# Editing a minibinder against ThiS

The target is the thiamine biosynthesis protein ThiS from Methanobacterium.

Target sequence: MRIKIINAPFKEDGVQELKINSISVSDLLKKLEIPVFMVIVTRNGRVAGEHEILADEDNVQISGMGCC

Starting binder: SRAMRRIMRAMKKIYEEDMMEEEEEEEANAAQEGGESDKARAIRILRRKKRITQKLGRKALKKGLPRKLVRRYVRRMVRAINRAIRIVRRAN

Here is the predicted structure of the unmutated complex.
Amino acid sequence: MRIKIINAPFKEDGVQELKINSISVSDLLKKLEIPVFMVIVTRNGRVAGEHEILADEDNVQISGMGCC
Amino acid sequence: SRAMRRIMRAMKKIYEEDMMEEEEEEEANAAQEGGESDKARAIRILRRKKRITQKLGRKALKKGLPRKLVRRYVRRMVRAINRAIRIVRRAN
Repeated sequence: MRIKIINAPFKEDGVQELKINSISVSDLLKKLEIPVFMVIVTRNGRVAGEHEILADEDNVQISGMGCC
Repeated sequence: SRAMRRIMRAMKKIYEEDMMEEEEEEEANAAQEGGESDKARAIRILRRKKRITQKLGRKALKKGLPRKLVRRYVRRMVRAINRAIRIVRRAN
């Protein structure tokens, strides 16, 4: 699963590749140690909620809000 | 700013210890409602992040974190979330 990270707290920008076929948004953020309230996650260009299940084929982006 | 990053780590810990379980349950219940458009859902999710940020700011102040930094963080986050909401509302 490929995750594009933009301006997220505690993380460098770029694409991360994870060996995961399926994961919830909340579990992904926990795995990356990113607080849910500090970022917006999009799934295929749509804002994704914490309980949404991300599949390997999804275009996933994690965007910070530029506070720091 | 190393000071702001330290505040963000402390606030992350407060969220995880004091708020995360309740907020995850609330979102699961809200997500069960049908008939919600993509726009309405995006706005609901963004408003939830704003509410969490404001509540967490109050808890952080109660726990004695530096007021100036906590208020700066909350203000910046709320402004960014409000901007995101405006973008979603203007999308056709």

All structures and outcomes here are computed, so each verdict is a prediction rather than a laboratory measurement.

## Design 1: L56F

Leu56, in the binder's second helix, rests against target Phe37. How, does L56F change predicted binding?

Prediction: It erodes binding, so the starting design remains the running best.

Phe56 still meets target Phe37, but the binder's third helix loses contacts with target Met65 and Cys67. The larger ring may disturb the neighboring fit.

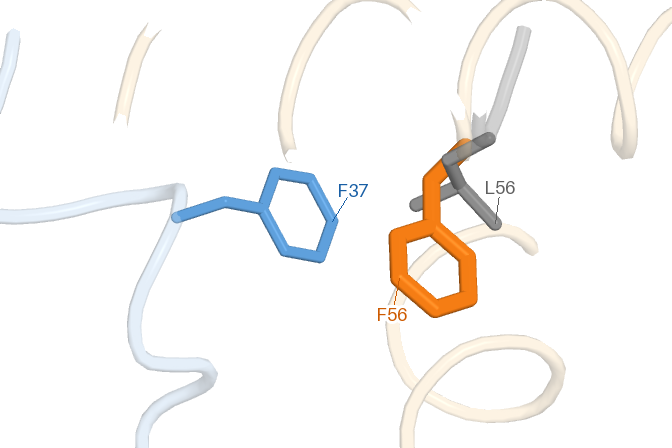
L56F beside target Phe37, with the old side chain gray, the new one orange and target residues blue. Throughout, dashed lines are the polar contacts of just the one model drawn; the text goes by what most predictions agree on, which may be fewer bonds.

## Design 2: A28T

Ala28, in the binder's first helix, lies against target His51 and forms a backbone hydrogen bond to it. Does A28T make a better or a worse binder in the model?

Prediction: Neither; it stays comparable and is not kept.

Thr28 preserves both interactions. A backbone hydrogen bond needs no particular side chain, which may explain the tolerance.

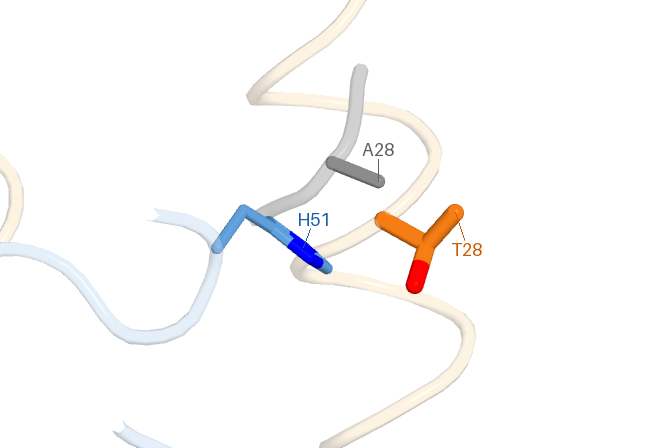
A28T beside target His51.

## Design 3: E24K

Glu24, in the binder's first helix, forms a salt bridge with target Lys30. What does E24K do to predicted binding?

Prediction: Nothing notable; binding holds steady, and the edit is dropped.

The charge reversal removes the bridge, and Lys24 only grazes target Ser26 and Glu50. That ion pair apparently contributes little.

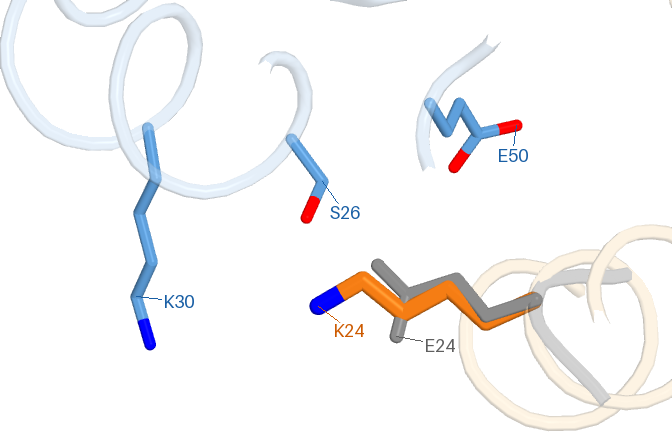
E24K with target Ser26, Lys30 and Glu50.

## Design 4: R48Y/I81P

Binder Arg48, in the second helix, makes a salt bridge with target Glu50, while binder Ile81, in the third, touches target Met65. Is R48Y/I81P expected to bind less or more avidly than the running best?

Prediction: Less avidly, so the pair is discarded.

Tyr48 lies against target Glu50 and hydrogen-bonds to it, and Pro81 still reaches target Met65. Proline lacks the amide hydrogen that a helix relies on, making it the likelier culprit, though neither edit is tested alone.

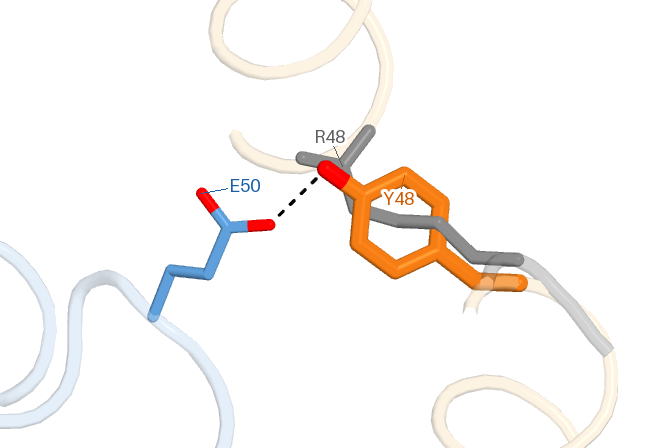
R48Y beside target Glu50.

## Design 5: R41Y/R48I

Arg41, in the binder's second helix, pairs with target Glu52 and hydrogen-bonds to the target's Val47 backbone, but sits near the like charge of target Arg46. Binder Arg48 pairs with target Glu50. If R41Y/R48I were built, would we expect it to beat the running best?

Prediction: Probably not; they would be even, and nothing is carried forward.

Tyr41 hydrogen-bonds to the target's Glu52 and Gly49 backbone, while Ile48 makes no lasting contact. New hydrogen bonds and relief from repulsion may offset the lost salt bridges.

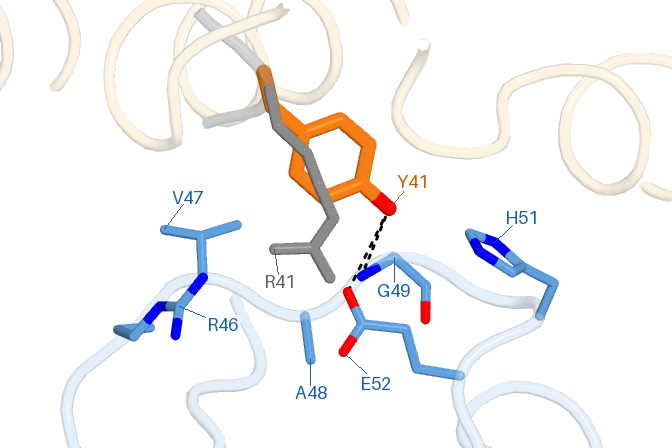
R41Y among target Arg46, Val47, Ala48, Gly49, His51 and Glu52.

## Design 6: R72L

Arg72, in the binder's third helix, has no stable contact with the target. How does R72L alter computed binding?

Prediction: It leaves binding as is, and Arg72 stays.

Leu72 does not engage the target either, so trading charge for a hydrophobic group probably matters little here.

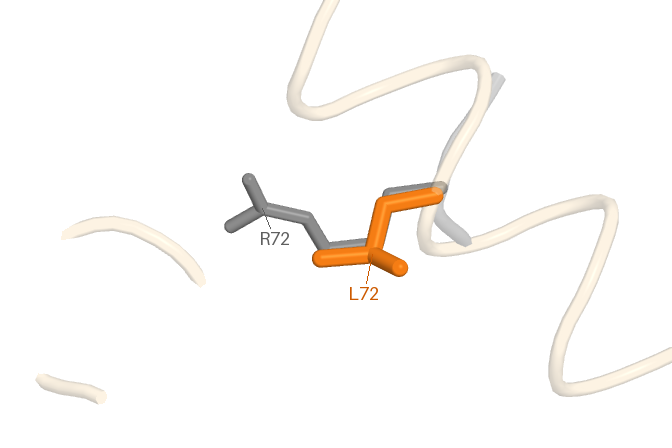
R72L, with no target residue near enough to draw.

## Design 7: L46K

Leu46, in the binder's second helix, nestles against target Ile40. Would you judge L46K a better or a worse binder in the model?

Prediction: A worse binder, so Leu46 is retained.

Lys46 loses hold of target Ile40, and binder Met8 slips away from target Phe10 and Cys68. A charged group likely suits this nonpolar spot poorly, since burying it means shedding water.

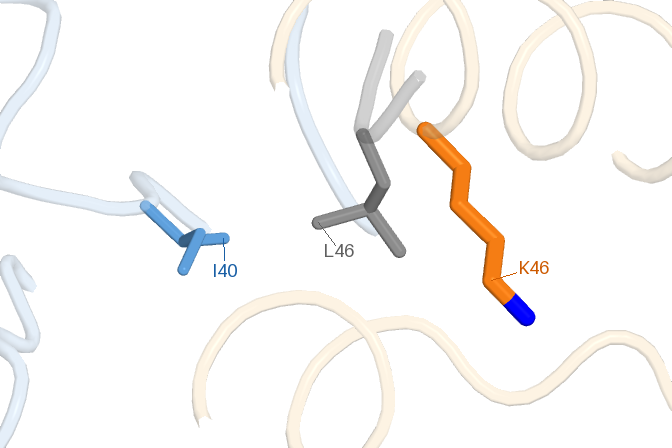
L46K beside target Ile40.

## Design 8: R48Y/Y73F

Binder Arg48 still bridges to target Glu50, and Tyr73, in the binder's third helix, touches target Phe37, Met38 and Cys67. What effect is R48Y/Y73F predicted to have on binding?

Prediction: It strengthens binding, and this design becomes the running best.

Tyr48 again offers target Glu50 both a ring surface and a hydrogen bond. Phe73 keeps the same partners without a hydroxyl, which may suit their nonpolar character. Either edit, or both, could be responsible, but the result adds to the suspicion of proline in design 4.

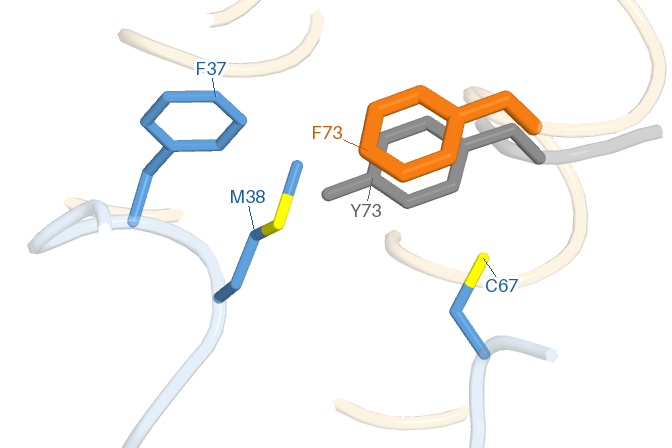
Y73F with target Phe37, Met38 and Cys67.

## Design 9: K49Y

Lys49, in the binder's second helix, hydrogen-bonds to the backbone of target Val36 and Val39. Should the K49Y variant bind less or more avidly than the running best, by computation?

Prediction: More avidly, making it the new running best.

Tyr49 gives up those bonds and settles against target Val36 and Phe37, while the binder's third helix gains contacts with target Cys67 and Cys68. Covering this hydrophobic patch with a ring seems worth more than reaching its backbone with a charge.

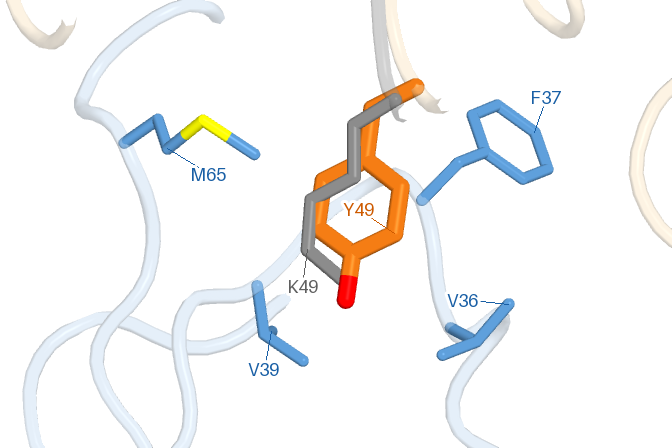
K49Y with target Val36, Phe37, Val39 and Met65.

## Design 10: K12R

Lys12, in the binder's first helix, now touches target Phe10, Glu33 and Pro35. Assuming the K12R variant were made, would it be expected to outdo the running best?

Prediction: Most likely, yes, and it takes over as the running best.

Arg12 leaves target Phe10 and lies along the target's Glu33, Ile34 and Pro35, and binder Tyr15 gains a hydrogen bond to target Glu50. Arginine's broad, flat tip may fit this loop better while preserving the positive charge.

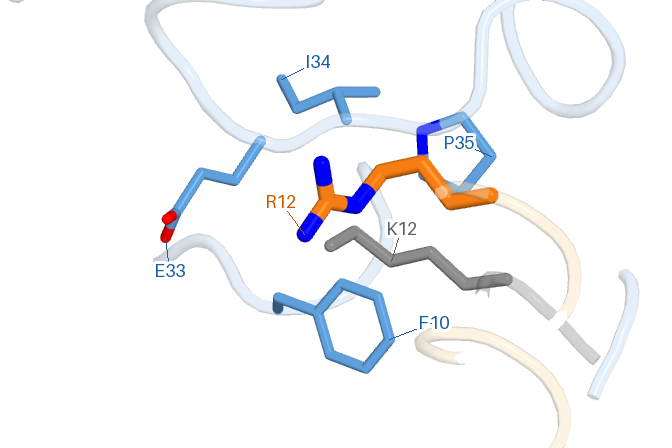
K12R with target Phe10, Glu33, Ile34 and Pro35.

## Design 11: M8A/E27D

In the binder's first helix, Met8 contacts target Phe10, Met38 and Cys68. Binder Glu27 touches target Gly49 and hydrogen-bonds to the target's His51 and Glu50 backbone. Briefly, how does M8A/E27D change modelled binding?

Prediction: It erodes binding, and both edits are set aside.

Ala8 no longer reaches target Cys68, and Asp27 merely brushes target Glu50 and His51. Both side chains are shorter, so lost reach is a plausible cause, though their shares cannot be separated.

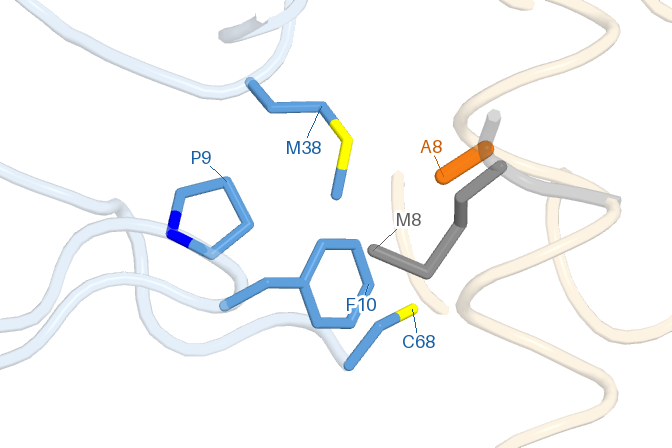
M8A with target Pro9, Phe10, Met38 and Cys68.

## Design 12: K50R

Lys50, in the binder's second helix, makes no sustained contact with the target. Does the model make K50R a better or a worse binder?

Prediction: Neither; it is comparable, and the running best stands.

Arg50 finds no partner either. The swap that helps at binder position 12 probably has nothing to act on here.

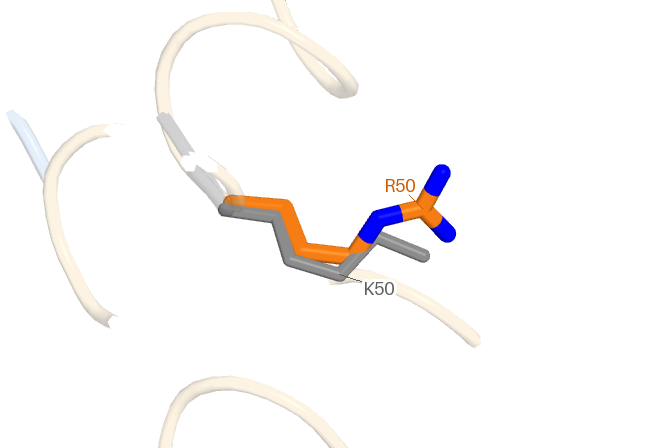
K50R, with no target residue close enough to show.

## Design 13: M20E/E23A

In the binder's first helix, Met20 skims target Ser26, Asp27, Lys30 and Glu50, and binder Glu23 skims target Glu50. What does M20E/E23A do to computed binding?

Prediction: Nothing notable, so neither edit is adopted.

Glu20 has no persistent contact, and Ala23 only grazes target Glu50 and His51. Binder Glu24 also loses its contacts, suggesting that this stretch carries little of the interface.

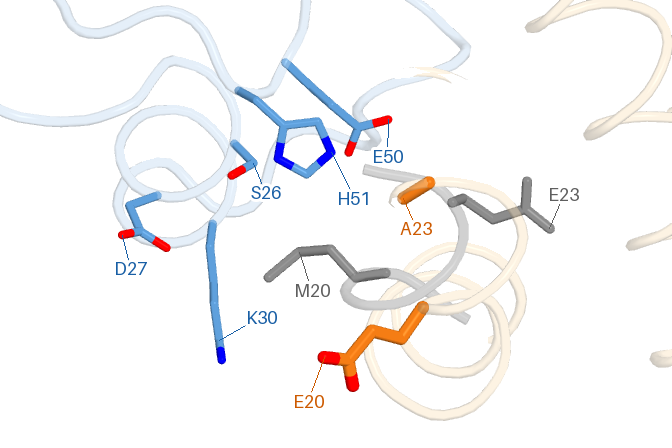
M20E/E23A with target Ser26, Asp27, Lys30, Glu50 and His51.

## Design 14: E25Q

Glu25, in the binder's first helix, has no regular partner on the target. Is the E25Q variant predicted to bind less or more avidly than the running best?

Prediction: Equally avidly, and Glu25 remains.

Gln25 also stays clear of the target, and the contacts elsewhere are unchanged. The charge here seems dispensable.

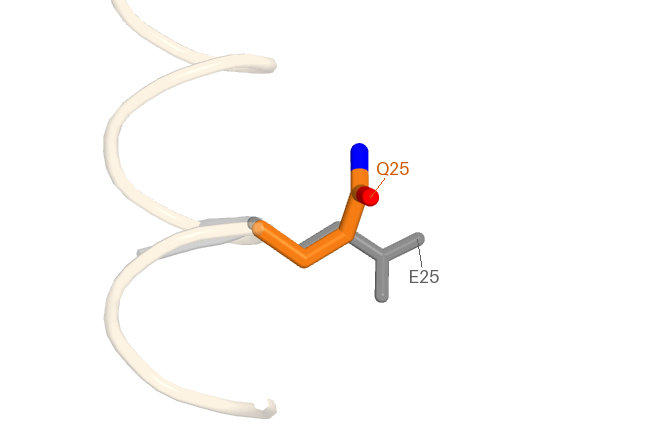
E25Q, with no target residue within drawing range.

## Design 15: R9F/A42V

Binder Arg9, in the first helix, leans on target Phe10, and binder Ala42, in the second, on target Val47. Would we expect R9F/A42V to bind more tightly than the running best?

Prediction: Probably not; it would fall short, so it is left behind.

Phe9 hardly meets target Phe10, while Val42 stays against target Val47. Binder Arg12 loses target Ile34, and binder Tyr15 loses its hydrogen bond to target Glu50. Valine's extra bulk may shift the fit, but this pair cannot establish that.

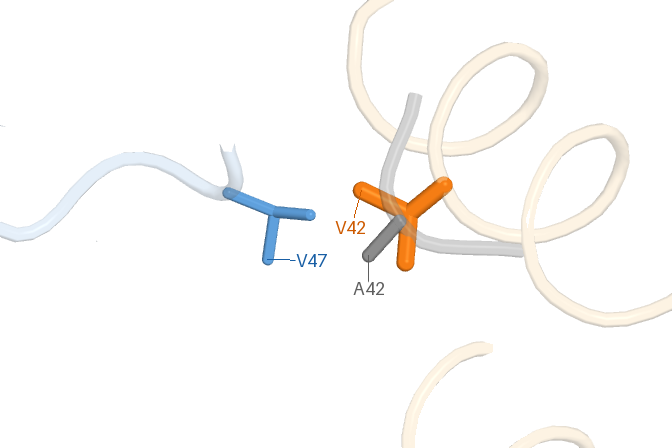
A42V beside target Val47.

## Design 16: R9E/G34A

Binder Arg9 touches target Phe10, while Gly34, in a binder loop, has no steady partner on the target. How does R9E/G34A affect predicted binding?

Prediction: It leaves binding as is, and the running best is unchanged.

Neither Glu9 nor Ala34 engages the target. The contact made by binder Arg9 thus looks expendable, which points toward A42V as the trouble in design 15.

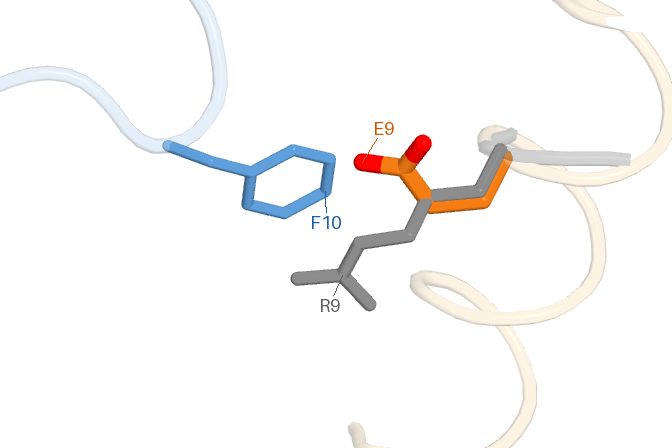
R9E near target Phe10.

## Design 17: A42I

Binder Ala42 sits against target Val47. Does A42I alone give a better or a worse binder in the model?

Prediction: A worse binder, so Ala42 is kept.

Ile42 still touches target Val47, but binder Arg12 and Tyr15 lose the same contacts as in design 15. Both branched replacements coincide with these distant losses, suggesting that a tight junction passes extra bulk on as a shift in the whole fit.

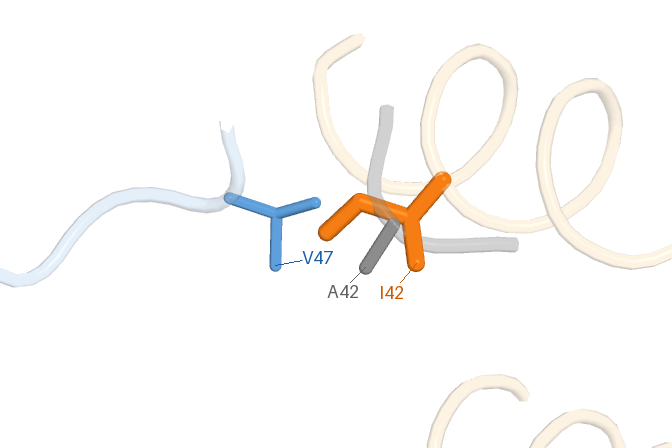
A42I beside target Val47.

## What the predictions favor

The overall best is design 10, which carries K12R/R48Y/K49Y/Y73F. It is predicted to bind far better than the starting design, with a confidently modelled interface.

Final binder: SRAMRRIMRAMRKIYEEDMMEEEEEEEANAAQEGGESDKARAIRILRYYKRITQKLGRKALKKGLPRKLVRRFVRRMVRAINRAIRIVRRAN

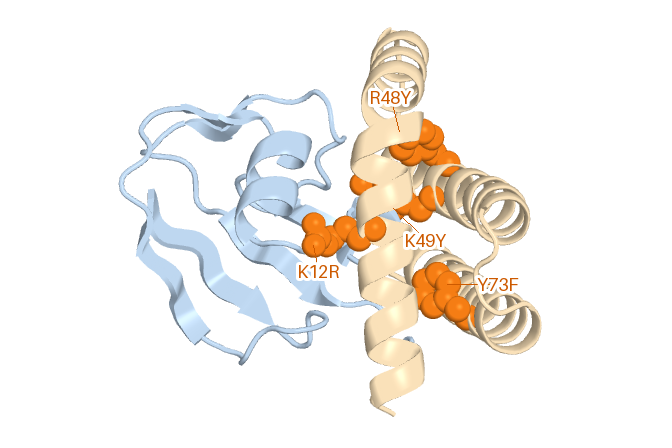
The final complex, with the target pale blue, the binder pale orange and side chains that differ from the start as orange spheres.

The predictions favor nonpolar cover for the target's Val36, Phe37, Met38 and Ile40. On the binder, that means leucine at 46 and 56 and tyrosine at 49, supported by Tyr15, Ile52 and Phe73. Binder Met77, Ala80, Ile81 and Ala84 cover target Met65, though none is tested alone.

Around that patch, the predictions favor arginine at binder position 12, along the target's Glu33 to Pro35 loop, and a small alanine at 42, against target Val47. Binder Tyr48, which hydrogen-bonds to target Glu50, is favored together with Phe73. The reach of binder Met8 and Glu27 looks worth keeping, on evidence from shortening both at once.

They disfavor lysine at binder position 46, branched bulk at 42, phenylalanine at 56 and, probably, proline at 81. The salt bridges tested appear replaceable, and the edits at loosely engaged or noncontacting binder positions 20, 23, 25, 34, 50 and 72 bring no predicted gain.